Client: The target is a bacterial methyltransferase family protein, and the binder is a nanobody; numbering runs sequentially along each chain.
Target: MAAENPGTVIEIGLAYGSSALAIGEALISVGGKRHLILDPFQESEFRDAGWKAIRAAQLDGIATLLRERSQIALPRFATEGLSADAAFVDGSHVFHNVFIDLYYLQMVIRPGGLVVLDDYWWPGVATAAHYFETNLGWQSQEVANGTPGRLRALRLPESPVKSDFRRLTPFWL
Starting nanobody: QVQLVESGGGLVQAEGSLRLSCLVSGDSSNFLAIGWYRQAPGKQREFVARINSDDYKDYADSVRGRFTISKDNSKKTLYLQMGSLQPEDTAVYYCRLDTSKIYWGQGTQVTVSS

This is the structural model for those sequences.
Amino acid sequence: MAAENPGTVIEIGLAYGSSALAIGEALISVGGKRHLILDPFQESEFRDAGWKAIRAAQLDGIATLLRERSQIALPRFATEGLSADAAFVDGSHVFHNVFIDLYYLQMVIRPGGLVVLDDYWWPGVATAAHYFETNLGWQSQEVANGTPGRLRALRLPESPVKSDFRRLTPFWL
Amino acid sequence: QVQLVESGGGLVQAEGSLRLSCLVSGDSSNFLAIGWYRQAPGKQREFVARINSDDYKDYADSVRGRFTISKDNSKKTLYLQMGSLQPEDTAVYYCRLDTSKIYWGQGTQVTVSS
């Protein structure tokens, strides 16, 4: 994240906040502008532990937690013309939820931006990502330091790839 | 397109109160967050309070319990009610609106004398 020099980063899922703390620290180090976090379950499933960690680290000025589902917030961001430089996907591991998140992220993340998926070792996450790699020109990037198979970093193309309804490259694993 | 105009700053004695206003002109119907930051002389700008698009309110720990953020959508105005003011609250207070873009006001000076 710090090497990308991003201004706006979107995070889907907060949980206990470990990734959000790292993202927030990286944004401060490069002069980034905001960290938008989407987590509708923070209170009910985590008793706000992730948000409390962000406040304790004094990152609440750069981080904004929107307690909305990504399936509602991301289309709104796209319609309103929000542009972000990177996203970290750490919400649902179910294929169709990941697929929908990535679908709308391609409309919100700038050309050449970065999308990092957590828990890539789950088949729903990996299979959803593979559609975008094999059909829409997203390219994998090396992830420095980490548990093998956990993170997948994908670079969006500098020019959007047109879909052709007559063609589908197989993406299932 | 969007302009933010702060008002209500001034000189107040310690333990006193002030209410800041931020008038929003232009299209803000798609906001993500709207709030207050402050910058004291020689310090970095710091977060004070924010209302998110889901109506949640966030406060910096240093002002929690003393400041109340609110908005009046019909007047397109954001408020900061500041109570139990201390000399450490002396700063220029800035309104910030987050939409697809980030907008800042020009600031209003608040000075708390002991």
């Amino acid at each position: 994240m710090a090497a990308e020099n991003p201004g706006t980063v979107i995070e889907i899922g907060l949980a206990y906040g470990s990734s959000a703390l790292a993202i927030g620290e990286a944004l401060i180090s490069v002069g980034g502008k905001r960290h938008l976090i989407l987590d509708p379950f923070q209170e009910s499933e985590f008793r706000d532990a992730g948000w409390k960690a962000i406040r304790a680290a004094q990152l609440d000025g750069i981080a904004t937690l929107l307690r909305e589902r990504s399936q509602i917030a991301l289309p709104r961001f796209a319609t309103e013309g929000l542009s972000a430089d990177a996203a970290f996907v750490d919400g649902s591991h179910v294929f169709h939820n990941v697929f929908i998140d990535l679908y709308y992220l391609q409309m919100v993340i700038r050309p050449g931006g970065l999308v990092v998926l957590d828990d890539y070792w789950w088949p729903g996450v990996a299979t959803a990502a593979h559609y975008f790699e094999t059909n829409l020109g997203w390219q994998s990037q090396e992830v420095a330091n980490g548990t093998p198979g956990r993170l997948r970093a994908l670079r969006l193309p500098e020019s959007p790839v047109k879909s052709d309804f007559r063609r589908l490259t197989p993406f299932w694993l | 397109q969007v302009q933010l105009v702060e008002s209500g700053g001034g000189l107040v004695q310690a333990e006193g109160s002030l209410r800041l206003s931020c008038l929003v002109s232009g299209d803000s119907s798609n906001f993500l967050a709207i709030g207050w930051y402050r910058q004291a002389p020689g310090k970095q700008r710091e977060f004070v309070a924010r209302i998110n698009s889901d109506d949640y309110k966030d406060y910096a720990d240093s002002v929690r319990g003393r400041f109340t953020i609110s908005k009046d959508n019909s007047k397109k105005t954001l408020y900061l009610q500041m109570g139990s003011l201390q000399p450490e609250d002396t700063a220029v207070y800035y309104c910030r609106l987050d939409t697809s873009k980030i907008y800042w006001g020009q600031g209003t000076q608040v000075t708390v004398s002991s």
Nothing here has been tested at the bench: the structures and every effect on binding are a model's predictions. The first variant pairs N30F in CDR1 with S100A in CDR3. The binder's N30 rests against the target's E80, while S100 hydrogen-bonds the target's R34 through its backbone. If both edits were made, would binding to the target suffer?

Consultant: No, predicted binding would actually improve, so N30F and S100A enter the working design. F30 now covers the target's R76 as well as E80, and A100 keeps the backbone bond to R34. A likely reason is that the larger aromatic ring buries more surface, while the serine hydroxyl was not needed for the bond at 100. The edits came together, so neither earns the credit alone.

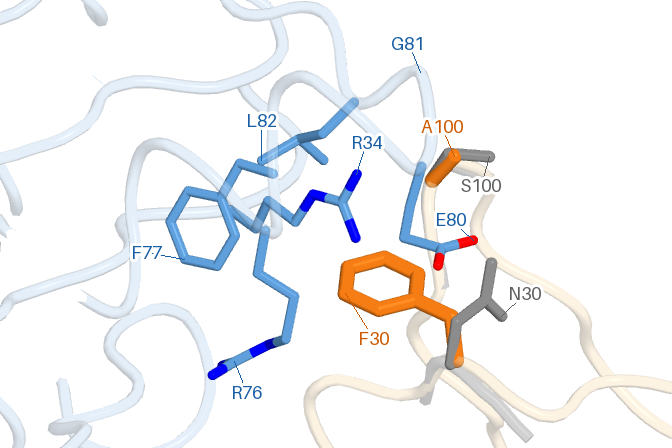
N30F and S100A on the binder, old side chains gray and new ones orange, near the target's R34, R76 and E80 in blue. Each close-up shows one of several predicted models, with close polar atoms joined by dashes; the text follows the consensus of the predictions, so the two can differ.

Client: Next, L32I in CDR1 with D98Y in CDR3. The binder's L32 sits against the target's L36 and F77, and D98 forms a salt bridge with R34. Summarise the binding consequence for the target.

Consultant: Much reduced binding, by prediction; the working design stays as it was. I32 still finds greasy neighbours in the target's L36, L66 and L82. Y98 lies against R34 but has no negative charge to offer it, and the neighbouring T99 loses its backbone bond to R34. The missing charge pair is the likelier cause, though this variant alone cannot separate the two edits.

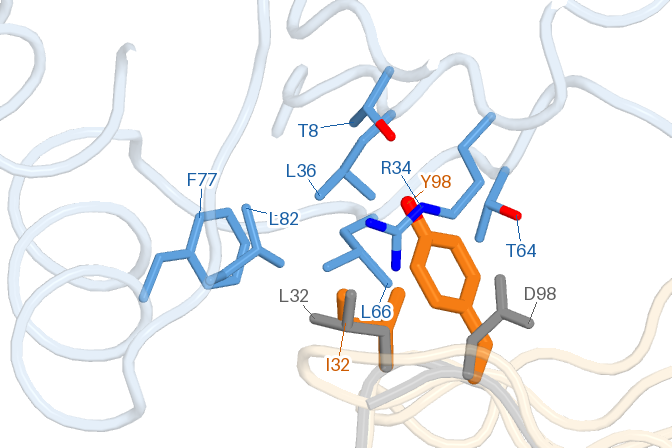
L32I and D98Y on the binder, with the target's R34, L36, L66 and L82.

Client: Then take L32I by itself, with D98 left in place. The old leucine has the same contacts, L36 and F77 on the target. Would you call the result a stronger or weaker binder?

Consultant: Stronger, according to the model, and L32I joins the working design. I32 touches the target's L36 and L66, and the binder's A100 now reaches L82. The branched isoleucine probably fits this nonpolar patch a little better. The comparison also isolates D98Y: adding it to this same design is what turns a predicted gain into a large loss.

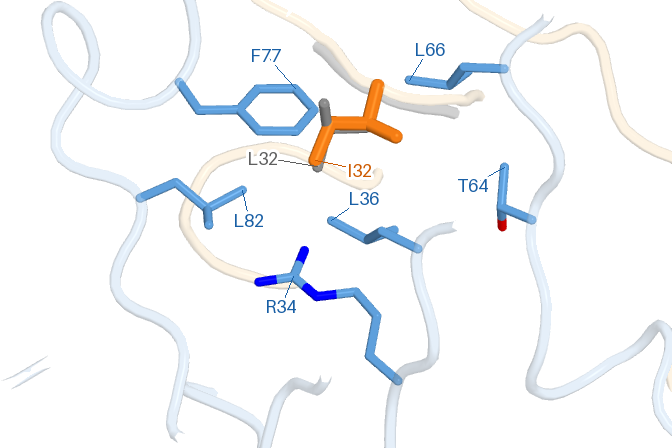
L32I on the binder, beside the target's L36, L66, F77 and L82.

Client: Now three edits: F31M in CDR1, N52T in CDR2 and I102V in CDR3. F31 has no lasting contact with the target. N52 hydrogen-bonds the backbone of the target's L65 and touches L66. I102 pairs backbone to backbone with E4 and rests on P6 and R34. Would binding suffer?

Consultant: No, it is predicted to improve, and all three edits are carried forward. M31 still touches nothing steadily. T52 keeps L66 but gives up the bond to L65, and V102 keeps its pairing with E4 while lying against E4, P6 and R34. Elsewhere, the binder's Y56 loses a hydrogen bond to the target's E43. With two hydrogen bonds gone, the contacts do not explain the gain, and no single edit can claim it.

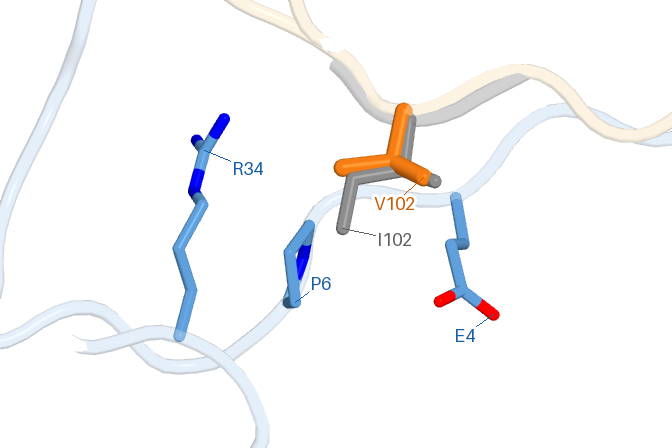
I102V on the binder, facing the target's E4, P6 and R34.

Client: Consider F30M in CDR1 with R50Y in CDR2. The binder's F30 covers the target's R76, F77 and E80; the side chain of R50 hydrogen-bonds the backbone of D60 and A63. What is the binding consequence?

Consultant: Sharply reduced binding is predicted, so the working design is unchanged. The model does not settle on a reliable placement for this variant, so its new contacts cannot be described. Tyrosine lacks arginine's charge and much of its hydrogen-bonding capacity, which may leave D60 and A63 poorly served. F30M could also contribute.

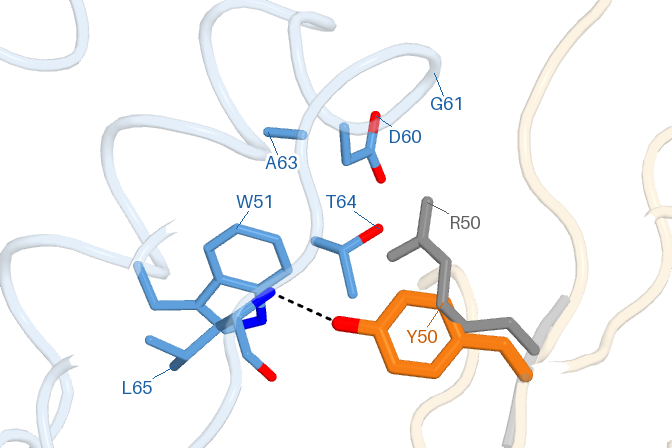
R50Y on the binder, near the target's D60, G61 and A63.

Client: A single edit next, Y56L in CDR2. In the working design, Y56 lies against the target's R67. Stronger or weaker?

Consultant: Neither; predicted binding is comparable to before, and the working design keeps Y56. L56 also lies against R67, so that contact apparently does not need an aromatic ring or a hydroxyl. Further off, the binder's D58 loses its contact with the target's W51, while Q3 gains one with M1.

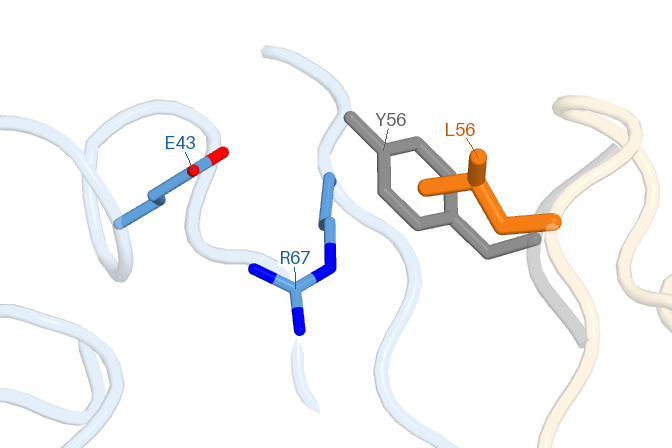
Y56L on the binder, with the target's E43 and R67.

Client: What about R50S and D58R in CDR2, plus A100S in CDR3? R50 holds the backbone of the target's D60 and A63, D58 rests on W51, and A100 bonds R34 through its backbone while touching L82. Would binding suffer?

Consultant: Yes, it is predicted to suffer badly, and the working design stands. S50 reaches nothing steadily. R58 stays on W51 and takes over the hydrogen bonds to the backbone of D60 and A63, yet that does not rescue the variant. S100 keeps both of alanine's contacts, and the binder's F47 loses D60. Serine is probably too short to do arginine's work at 50, but the edits were not separated.

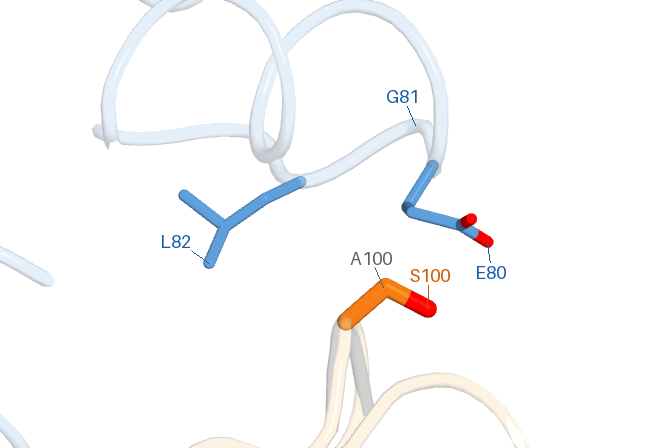
A100S on the binder, close to the target's E80, G81 and L82.

Client: Try D54Y in CDR2 with V102R in CDR3. The side chain of D54 hydrogen-bonds the backbone of the target's R67; V102 pairs with E4 and lies against E4, P6 and R34. Summarise the consequence.

Consultant: Reduced binding, on the model's ranking; neither edit is kept. Y54 gives up the bond to R67 and leans on E68. R102 keeps the backbone pairing with E4 and the contact with P6, but sets its positive charge close to the target's R34. That repulsion is a plausible cost. New hydrogen bonds from the binder's S53 to E68 and D58 to W51 do not make up for it, and Y37 loses its packing against G61.

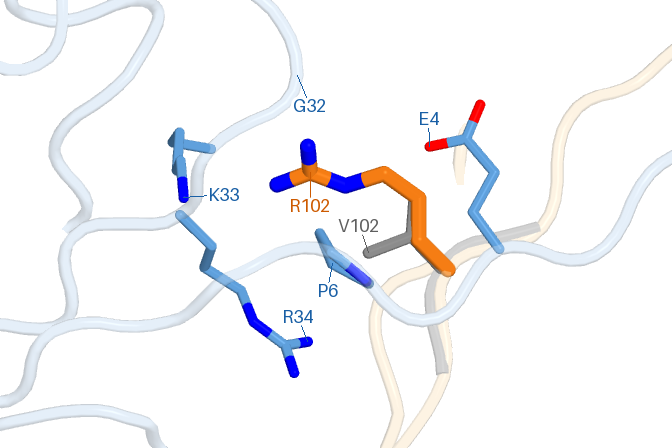
V102R on the binder, with the target's E4, P6 and R34.

Client: Another triple: Y56G in CDR2, with K101S and V102I in CDR3. Y56 touches the target's R67, K101 touches N5, and V102 has the E4, P6 and R34 contacts already described. Stronger or weaker?

Consultant: Weaker, by prediction, and the working design is untouched. G56 makes no steady contact, S101 only grazes R34, and I102 keeps R34 but loses E4 and P6. The binder's S53 gains a hydrogen bond to E68, while D54 comes near that same residue's matching negative charge. Glycine and serine offer less side chain for contact, a likely part of the loss. Isoleucine held the E4 pairing in an earlier working design, so it is not inherently unable to do so.

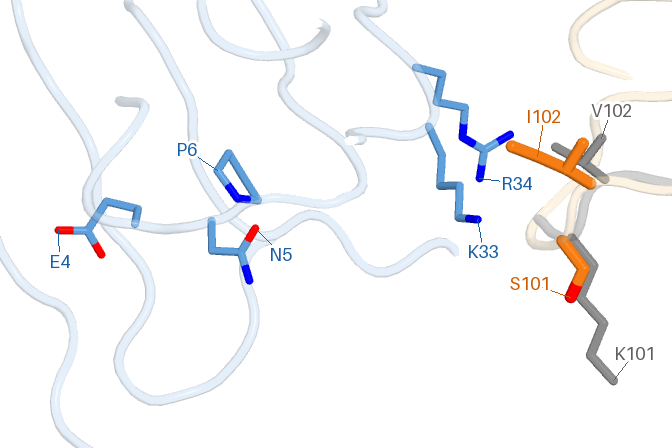
K101S and V102I on the binder, near the target's E4, N5, P6 and R34.

Client: Now S53T in CDR2 with D98Y and A100V in CDR3. S53 makes only slight contact with the target's L66, E68 and R76. D98 has its salt bridge with R34, and A100 has its backbone bond to R34 and contact with L82. Would binding suffer?

Consultant: Yes, heavily, the model predicts; the working design remains. T53 rests on L66, and V100 gains contact with E80, G81 and L82. However, Y98 only lies against R34, and both T99 and V100 lack the backbone bonds to it. V102 also loses its pairing with E4 and its contact with P6. Losing the negative charge opposite R34 is again the likeliest driver, with A100V a possible contributor.

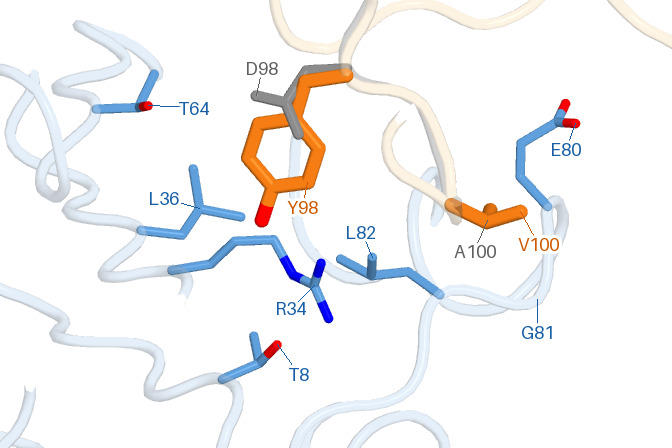
D98Y and A100V on the binder, with the target's R34, E80, G81 and L82.

Client: Next come F30Y in CDR1, T52M in CDR2 and V102H in CDR3. F30 covers the target's R76, F77 and E80, T52 touches L66, and V102 pairs with E4 beside P6 and R34. What is the consequence?

Consultant: Greatly reduced binding is expected, so nothing changes in the working design. The model gives no dependable placement here, and there are no new contacts to interpret. Histidine is more polar than valine and may suit the spot by P6 less well, but the blame cannot be divided among the three edits.

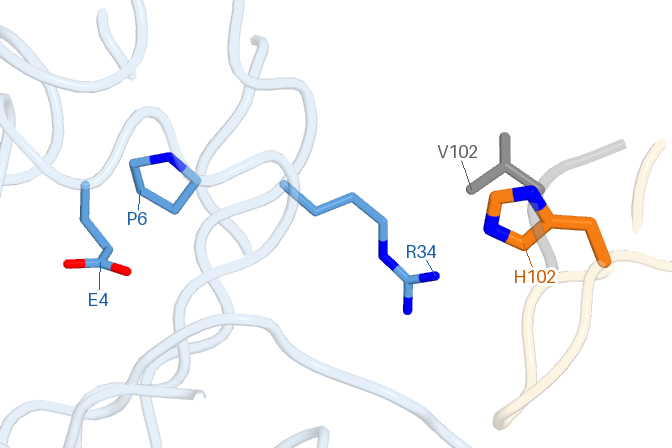
V102H on the binder, beside the target's E4, P6 and R34.

Client: One edit alone: T99Y in CDR3. T99 hydrogen-bonds the target's R34 through its backbone. Stronger or weaker?

Consultant: Weaker, by prediction, and T99 stays. Y99 keeps the backbone bond and adds both a hydrogen bond and packing against the target's E80. Meanwhile, the binder's A100 loses L82, and V102 loses its pairing with E4 and its contact with P6. The bulky side chain probably shifts its neighbours, costing more than it brings.

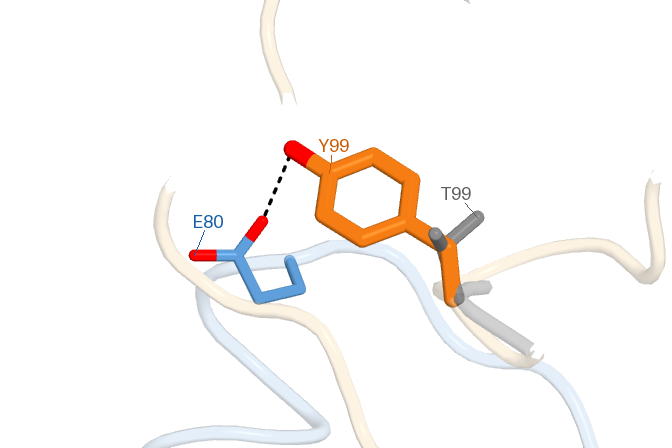
T99Y on the binder, next to the target's E80.

Client: Then F30L in CDR1 with D98L and Y103N in CDR3. F30 lies over the target's R76, F77 and E80, D98 is paired with R34, and Y103 rests on A3. Would binding suffer?

Consultant: Yes, a large loss is predicted, and the working design is kept. Once more the model cannot place the variant reliably. Leucine at 98 has no charge to pair with R34, which probably matters, though the other two edits may add to the damage.

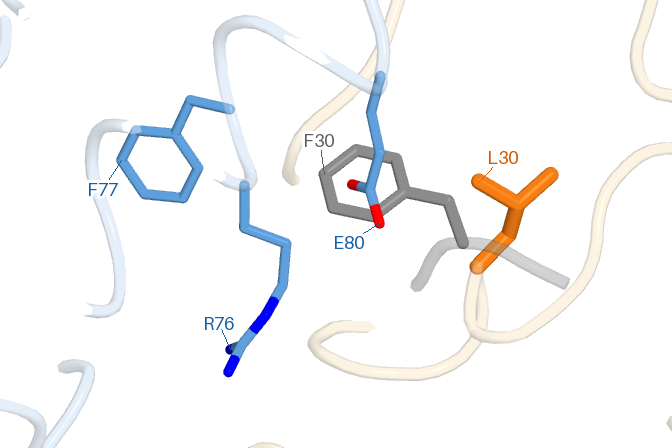
F30L on the binder, near the target's R76, F77 and E80.

Client: Consider D58E in CDR2 with K101H and Y103R in CDR3. D58 touches the target's W51, K101 touches N5, and Y103 rests on A3. Summarise the consequence.

Consultant: Much reduced binding, the model predicts; all three edits are dropped. E58 looks good locally, with a hydrogen bond to W51 and a salt bridge to R67. But H101 barely meets R34, R103 finds no steady partner, and V102 loses E4 pairing and P6. The binder's W104 also loses its hydrogen bond to E4. A charged arginine is probably a poor substitute for tyrosine against the small, nonpolar A3.

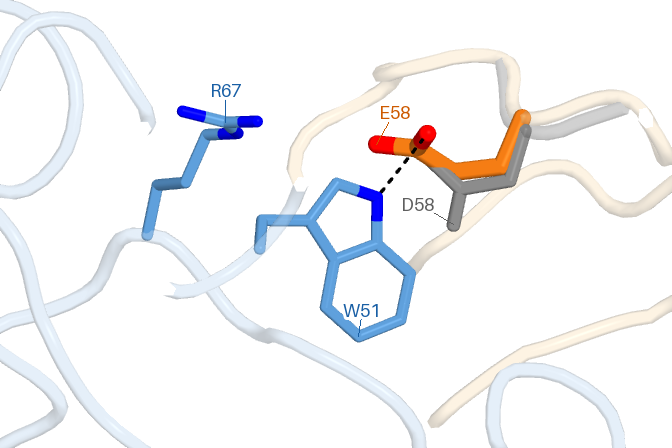
D58E on the binder, with the target's W51 and R67.

Client: And F30Y in CDR1, S53R in CDR2 and K101R in CDR3? F30 covers R76, F77 and E80 on the target, S53 makes slight contact with L66, E68 and R76, and K101 touches N5. Stronger or weaker?

Consultant: Neither; predicted binding is about the same, and the working design stays. Y30 contacts R76, T79 and E80, and R101 still touches N5. R53 packs against R76 despite their like charges. The binder's T99 and A100 gain hydrogen bonds to E80, and Y56 gains one to E43, while T52 loses L66. The gains and costs may simply balance.

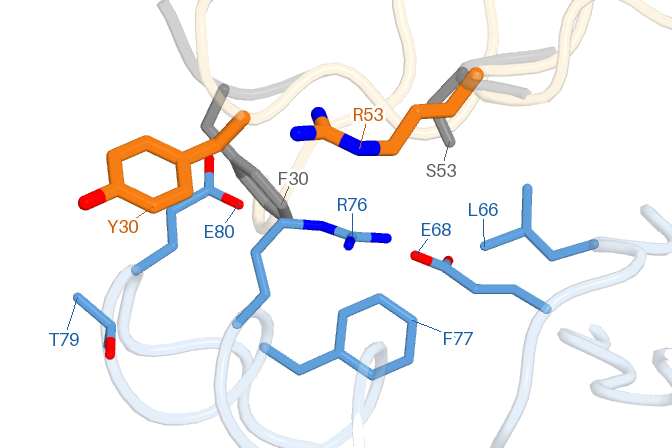
F30Y and S53R on the binder, around the target's R76, F77, T79 and E80.

Client: Which design finishes best, then?

Consultant: The one carrying N30F, F31M, L32I, N52T, S100A and I102V, predicted to bind far better than the start.
Best design: QVQLVESGGGLVQAEGSLRLSCLVSGDSSFMIAIGWYRQAPGKQREFVARITSDDYKDYADSVRGRFTISKDNSKKTLYLQMGSLQPEDTAVYYCRLDTAKVYWGQGTQVTVSS

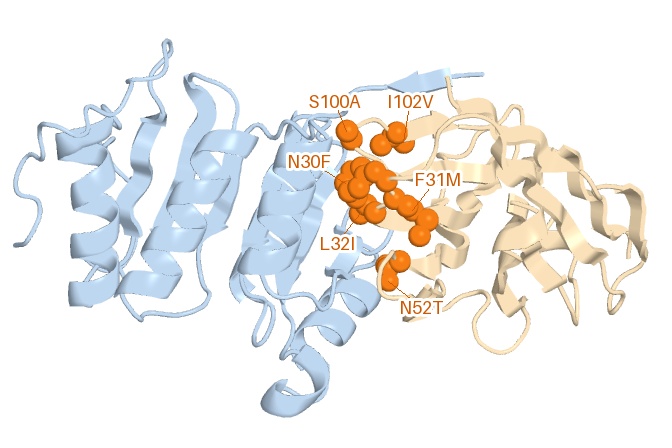
The whole complex, target pale blue and binder pale orange, with the side chains that differ from the start as orange spheres.

Client: What does this target want from a binder?

Consultant: Above all, the predictions favor a negative charge at binder position 98, facing the target's R34. Every replacement tried there came with a large loss, and the L32I comparison isolates the harm for tyrosine. They also favor arginine at 50, reaching the backbone of D60 and A63; both substitutions fell in much weaker variants, though never alone.

At 32, facing L36 and L66, isoleucine is favored over leucine. At 30, an aromatic looks suitable over R76 and E80: phenylalanine arrived with a gain and tyrosine appeared in one neutral variant, while methionine and leucine appeared only in poor, mixed ones.

In CDR3, keep 99 modest in size, since tyrosine alone weakened predicted binding. Small alanine serves at 100, where the backbone makes the bond to R34. Valine suits 102, beside E4 and P6; arginine and histidine there came with losses, as did a return to isoleucine, always alongside other edits. Tyrosine at 103, against A3, is best left alone on present evidence.

Position 56 is more forgiving: leucine matches tyrosine, though glycine came in a weaker variant. Avoid placing positive charge at 102 near R34, and do not count new contacts as proof of gain: T99Y added some and was still predicted weaker.